The binder covered a patch of trans-aconitate 2-methyltransferase made up of one face of a helix, the loops around it and the end of a strand, a surface that mixed charged, polar and hydrophobic side chains. All structures and outcomes described here were computed, and none was measured in an assay.

Target sequence: MTADSTPAASFNTADSTSAASFDTGDSTPASYFDDMYRGAADPWHLAERWYERRKYDLTVAALPQERYRRAFEPACSVGELTRRLAARCDTVLACDRVAGAVRTAQQRTSDLPQVTVRQMTVPAQWPEGTFDLIVLSEVLYYLDSATLQSVLDHTVAALEPGGTLATVHWNHPVDEHLCRGSDIAEILAGLPWVRLLADHREDDFVLQIHQRLRADGGRPATPAEQEGLV

Starting design, an 86-residue minibinder: MSEKEKFIEEAKEKVKSAVEKMKEKGKDHSPFPLLYGDKDSFFAVYINGEDLTLIVGIEGKNVKTLEAKNLEELLKKLEEYLESVD

Predicted structure:
Amino acid sequence: MTADSTPAASFNTADSTSAASFDTGDSTPASYFDDMYRGAADPWHLAERWYERRKYDLTVAALPQERYRRAFEPACSVGELTRRLAARCDTVLACDRVAGAVRTAQQRTSDLPQVTVRQMTVPAQWPEGTFDLIVLSEVLYYLDSATLQSVLDHTVAALEPGGTLATVHWNHPVDEHLCRGSDIAEILAGLPWVRLLADHREDDFVLQIHQRLRADGGRPATPAEQEGLV
Amino acid sequence: MSEKEKFIEEAKEKVKSAVEKMKEKGKDHSPFPLLYGDKDSFFAVYINGEDLTLIVGIEGKNVKTLEAKNLEELLKKLEEYLESVD
Repeated sequence: MTADSTPAASFNTADSTSAASFDTGDSTPASYFDDMYRGAADPWHLAERWYERRKYDLTVAALPQERYRRAFEPACSVGELTRRLAARCDTVLACDRVAGAVRTAQQRTSDLPQVTVRQMTVPAQWPEGTFDLIVLSEVLYYLDSATLQSVLDHTVAALEPGGTLATVHWNHPVDEHLCRGSDIAEILAGLPWVRLLADHREDDFVLQIHQRLRADGGRPATPAEQEGLV
Repeated sequence: MSEKEKFIEEAKEKVKSAVEKMKEKGKDHSPFPLLYGDKDSFFAVYINGEDLTLIVGIEGKNVKTLEAKNLEELLKKLEEYLESVD
């Protein structure tokens, strides 16, 4: 959970100068995240809070496929959602830009051979292969509009037709956040080649499930349709 | 012309058309899909000043990002990339 909005001790905007054409604005500085993890292995207390456990359980329960072949979770933080995803996936690739978060997530998932955690900065570094599940959890509101658009385009490009996009984001204003969960939902409503399957909104967070359409506009069957109930 | 050659030419034409239309209308971003046989592909073109960026997602292949300073260079890089894809 990223409910703790206490600002980092320092911000260093120089860290944002390395981006290719996709980093054309004022995304949240990398130093903010580095400073948070410098003081604690899990500075947002993501593993300890009932709020976070409930949100993660809802996120996993909302996934429309019982099992996924290959999932991608960028900005995995300390790996708490990553552990839960692993139960529904043959393989999970998780990443985070912050080395401390990666080390913690690797330790937290060391008993799960299907999980690989890498240090990566998306979208400038994008993983190989395609995925039938991509989870964007508590990450999009840090991105300026150009970087956000690039992440969403990379996501659609990497998501197999019929694949699942899960998004879950804090819905309260935070000084370090450029938008909130409800804003992200509106942006996703304009995203081509996905369709909304589930829309769970609370005051505290917005959880949405989208499915990747085929290039000809064909949509995947809903869970009930897949089982012949409709 | 082979099916691959037809796809490459169609992709180049759609990228060219997208860039030209973006410049006419002042848009920074133009995503579009394209089929190659029964495989999906996804393209997204960005313009930032003179710089062009193209994201290419072909079903079953790694996502590729191409950068160029003008349309001619971008289309050449796109062709080279698509020719290298099996």

The binder's first two strands lay across target D153, on the helix, and reached target W193 and A215. Binder D40 formed a salt bridge with target R212, while a binder loop met the target near W126 and G129. Each step was made on the current lead and compared with it.

The first step, K61->H, changed a binder loop lysine that only grazed target T130. The result was a predicted loss. The variant had no reliable pose, and so marginal an original contact did not explain why.

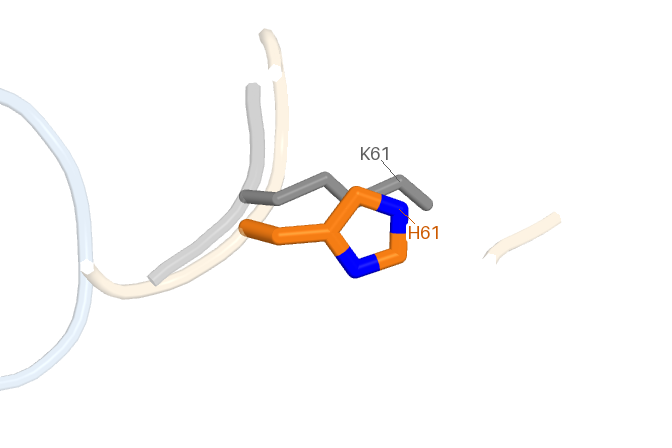
K61->H overlaid on the earlier pose, with no target residue close enough to draw; close-ups show old side chains in gray, new ones in orange and target residues in blue. Only one of the repeated predictions is pictured each time, with dashes for its possible hydrogen bonds; the text goes by what most predictions agree on, which may be fewer bonds.

K61->Q put a neutral amide in place of the same lysine near target T130. This too gave a predicted loss, with no dependable pose. Both replacements were shorter and largely uncharged, so lysine's reach or charge may have mattered.

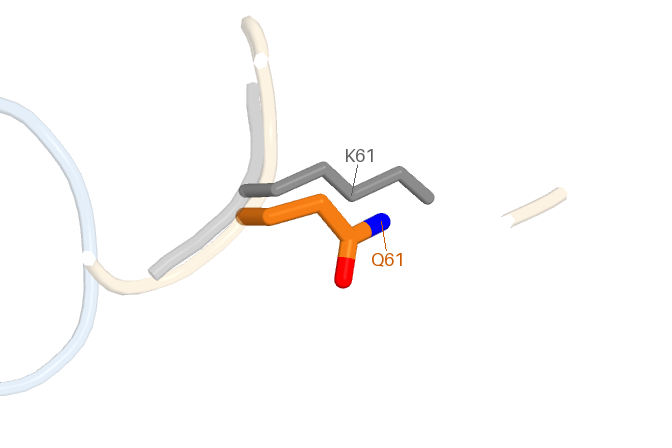
K61->Q overlaid on the earlier pose, with no target residue near enough to show.

F42->Y added a hydroxyl to a ring on the binder's second strand that rested against target D153, V156, A157 and W193. A large predicted gain followed, and the variant became the current lead. Tyrosine kept that packing and added a hydrogen bond to D153. It probably suited the site because its ring covered hydrophobic surface while its hydroxyl served the neighboring carboxylate.

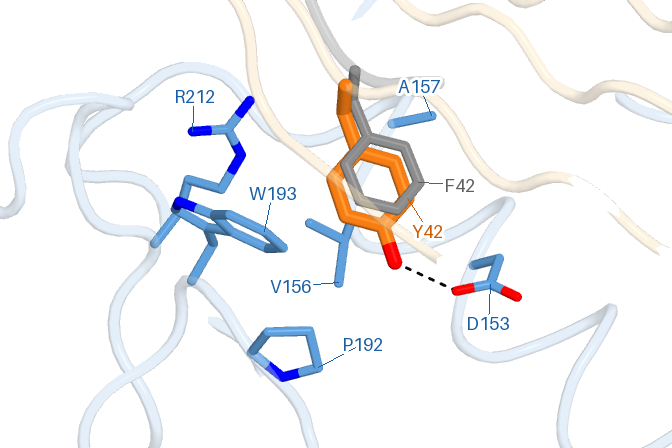
F42->Y with target D153, V156, A157, P192, W193 and R212.

P33->S replaced a proline in the binder's first strand that contacted target W193 and A215. The edit brought a predicted gain and was carried forward. Serine touched the same residues, binder L35 picked up target D216, and binder T65 lost its hydrogen bond to target H154. Removing proline restores a backbone NH and relaxes backbone geometry, which may have let the strand settle with a side chain that was still small.

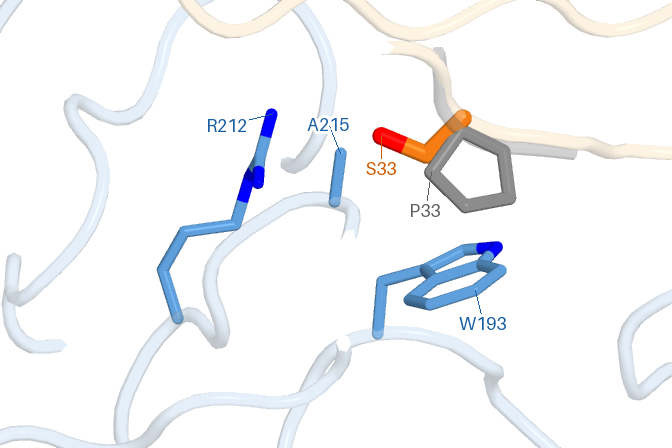
P33->S with target W193, R212 and A215, the old binder overlaid on the new pose.

Next came Y46->F/E59->M. Binder Y46, on the second strand, lay against target Q149 and D153, hydrogen bonding to the backbone of the former and to the latter; loop residue E59 touched target P161. The pair produced a large predicted loss. No credible pose remained. Losing the tyrosine hydroxyl was a plausible cause, but its effect could not be separated from that of removing the glutamate's charge.

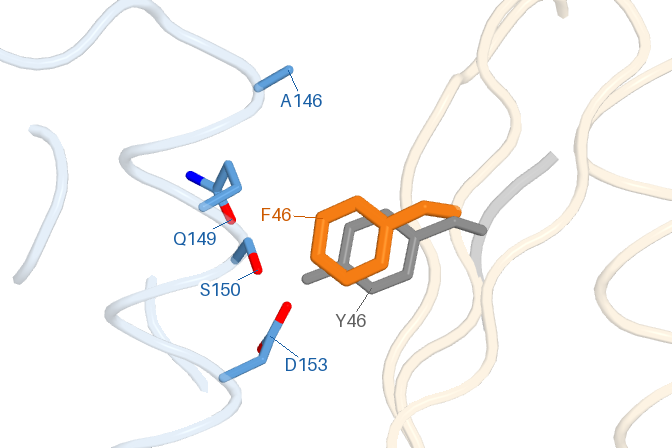
Y46->F with target A146, Q149, S150 and D153.

A44->T enlarged a second-strand alanine that sat against target D153. The predicted loss was large. Threonine still touched D153, so the contacts alone offered no explanation, although its branched side chain may have crowded the aspartate between binder Y42 and Y46.

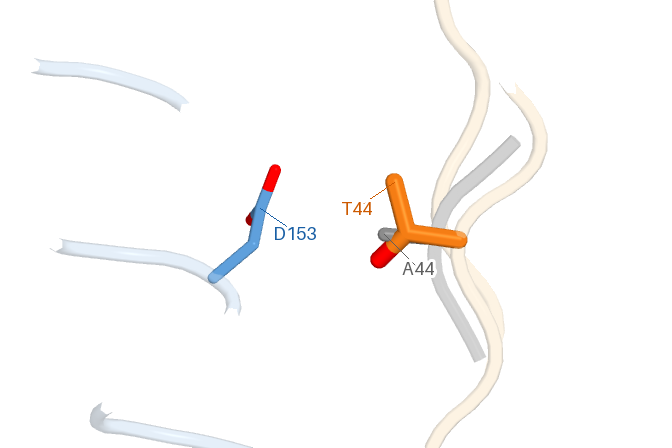
A44->T beside target D153.

L34->M/A44->K changed that alanine over target D153 again, together with a first-strand binder leucine that just brushed target A215. Here too there was a large predicted loss. The binder could not be placed with confidence, despite the opposite charges of lysine and aspartate. Together with the threonine result, this suggested little room at binder position 44, though the methionine may have contributed.

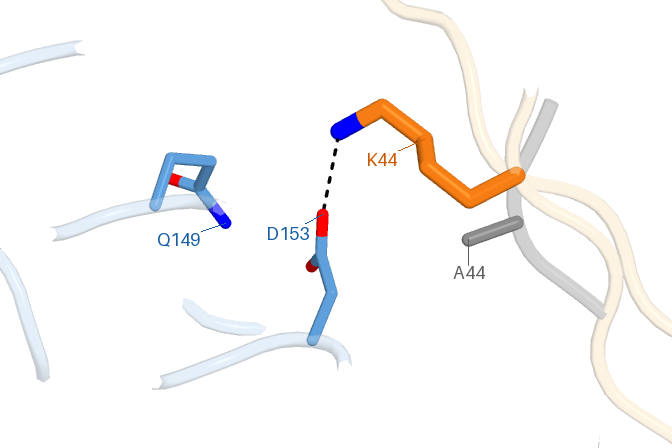
A44->K with target Q149 and D153.

In H29->M/I55->N, the first edit replaced a first-strand histidine that contacted target Q149 and hydrogen bonded to D153. The second replaced a third-strand isoleucine lying against target H154. The combination led to a large predicted loss and left no reliable pose. Methionine could not supply the hydrogen bond and asparagine offered less nonpolar surface, so either edit might have been responsible.

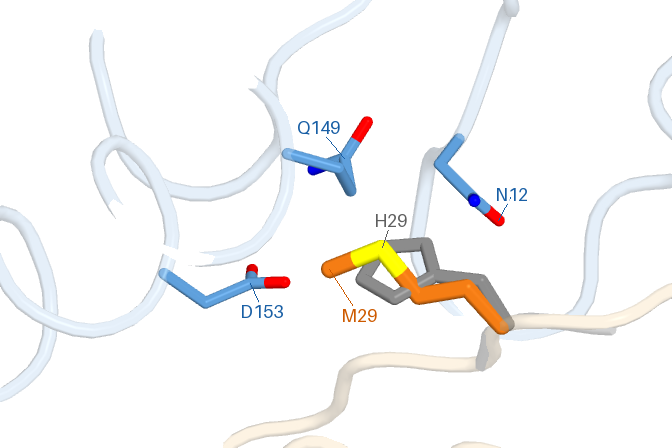
H29->M overlaid on the earlier pose, with target N12, Q149 and D153.

V63->L lengthened a binder loop residue nestled against target W126, A157 and A158. Although chemically conservative, it caused a large predicted loss. No convincing pose emerged, perhaps because this hydrophobic site fitted valine's compact shape and could not take a longer side chain.

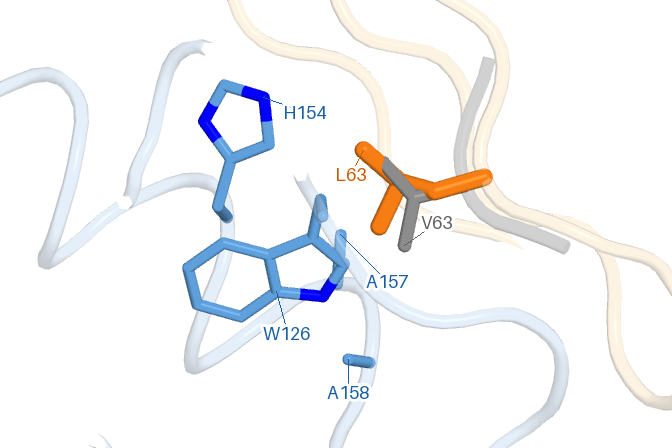
V63->L with target W126, H154, A157 and A158.

Y42->R exchanged the binder tyrosine that hydrogen bonded to target D153 and covered V156, A157 and W193. The outcome was a large predicted loss, with the binder's placement left uncertain. Arginine could in principle pair with the aspartate, but it probably could not replace the aromatic packing that both phenylalanine and tyrosine had provided.

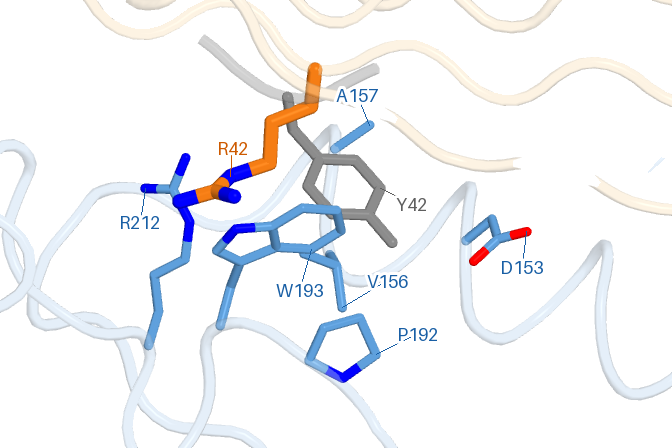
Y42->R with target D153, V156, A157, P192, W193 and R212.

N62->H/V63->F altered adjacent binder loop residues. N62 touched target E128 and hydrogen bonded to the backbone of G129, while V63 sat against target W126, A157 and A158. A large predicted loss resulted. No trustworthy pose was found. Crowding by phenylalanine would agree with the leucine result, but the histidine's share was unknown.

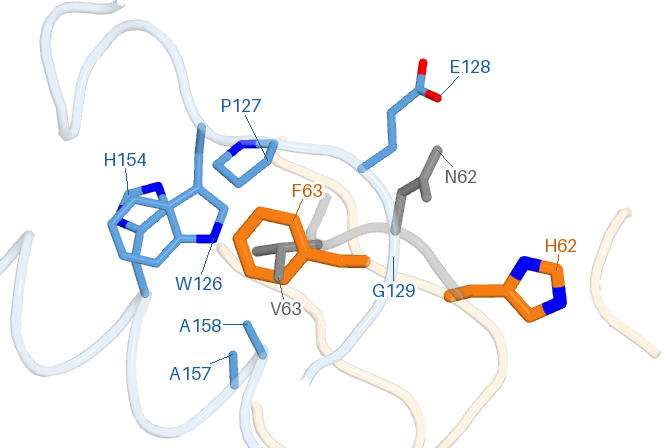
N62->H/V63->F with target W126, P127, E128, G129, H154, A157 and A158.

F32->I changed a first-strand binder residue that made only glancing contact with target W193. This also ended in a large predicted loss. Isoleucine had no persistent target contact. Binder S33 lost its packing on target A215, and binder Y46 lost its packing on target D153 while gaining some on S150. These shifts suggested that phenylalanine helped position the binder's sheet.

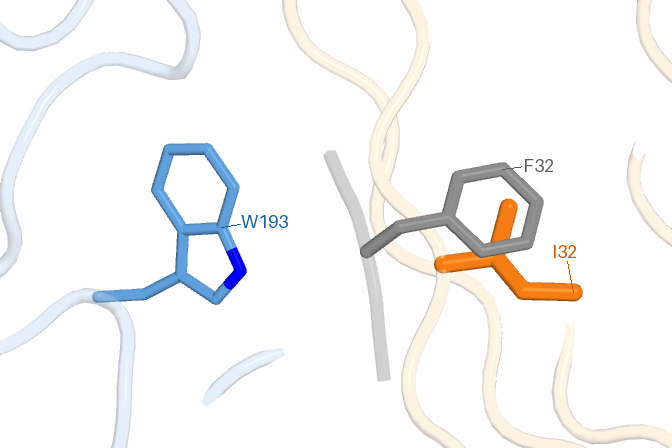
F32->I near target W193.

H29->R/N62->S replaced the binder histidine that touched target Q149 and hydrogen bonded to D153, along with the loop asparagine that met target E128 and the G129 backbone. The pair delivered a large predicted gain and became the current lead. R29 formed a salt bridge with D153 and a hydrogen bond to Q149, while S62 preserved the asparagine's contacts. Binder S33 gained a hydrogen bond to target W193, binder Y46 shifted its packing from target Q149 to S150, and binder P31 lost touch with target P192. The new charge pairing was an attractive explanation, but neither edit was tested alone.

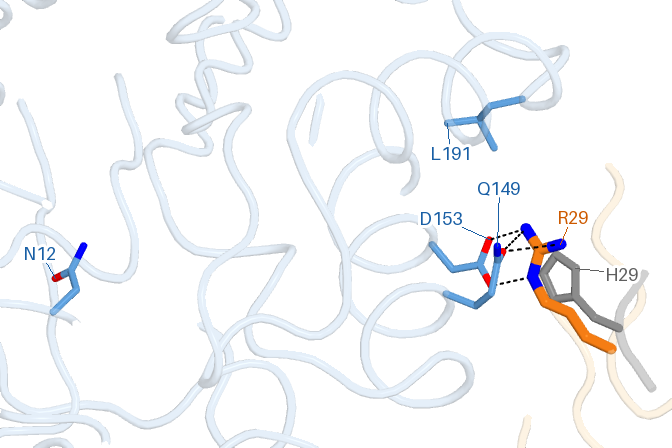
H29->R with target N12, Q149, D153 and L191.

D28->N removed the charge from a binder loop residue with no persistent target contact. Predicted binding was essentially unchanged, and the current lead was retained. Asparagine likewise stayed clear of the target, and the loss of binder Y46's packing on target S150 appeared to matter little.

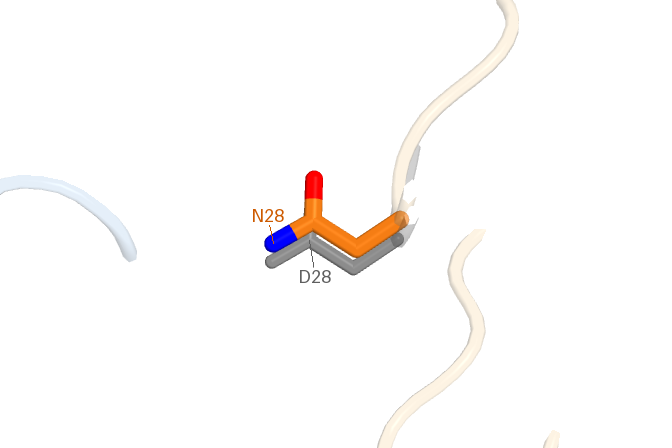
D28->N, with no target residue close enough to draw.

S33->M lengthened the binder serine that hydrogen bonded to target W193 and lay against both it and A215. The edit incurred a large predicted loss. The variant lacked a reliable pose; methionine could not keep the serine's hydrogen bond and may have been too long for a site that had held proline and serine.

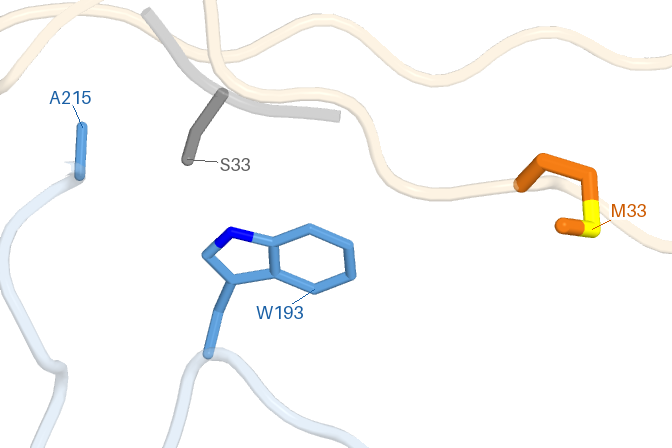
S33->M overlaid on the earlier pose, with target W193 and A215.

S30->A removed a hydroxyl from a first-strand binder residue that did not consistently touch the target. The prediction showed no appreciable change, and the edit was not kept. Alanine made no lasting contact either, suggesting that the hydroxyl was dispensable.

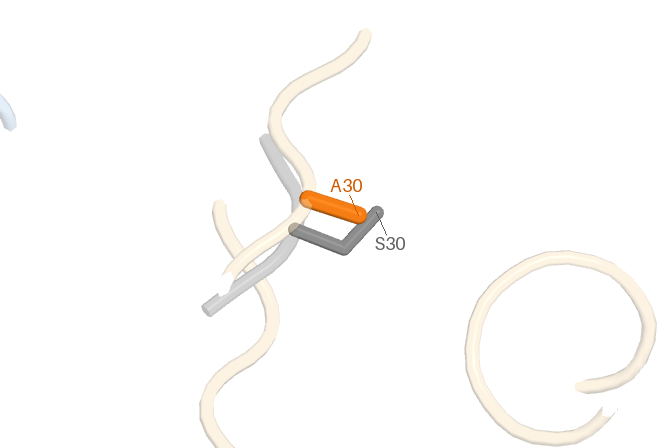
S30->A, with no target residue near enough to show.

The best design overall carried H29->R/P33->S/F42->Y/N62->S. It showed a large predicted gain over the start and had a confidently modelled interface.

Final design: MSEKEKFIEEAKEKVKSAVEKMKEKGKDRSPFSLLYGDKDSYFAVYINGEDLTLIVGIEGKSVKTLEAKNLEELLKKLEEYLESVD

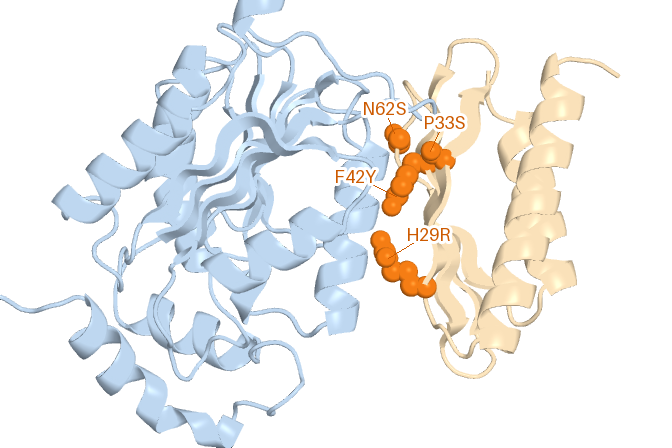
The final complex, with the target in pale blue, the binder in pale orange and side chains that differ from the start as orange spheres.

The predictions favored a binder that surrounded target D153 with polar partners: arginine at binder position 29 and tyrosines at 42 and 46, with a small alanine at 44. Position 42 was best served by an aromatic ring that also covered target V156, A157 and W193. Compact side chains were favored on either side, serine at binder position 33 against target W193 and A215, and valine at 63 against target W126, A157 and A158. Binder S62 held the target G129 backbone and binder I55 covered target H154. Binder D40 and E59 paired with target R212 and R214, respectively, although neither acid was tested on its own.

The predictions argued against longer or bulkier side chains at binder positions 33, 44 and 63, and against trading the ring at 42 for a positive charge. They also favored keeping binder F32 and K61, even though both scarcely reached the target.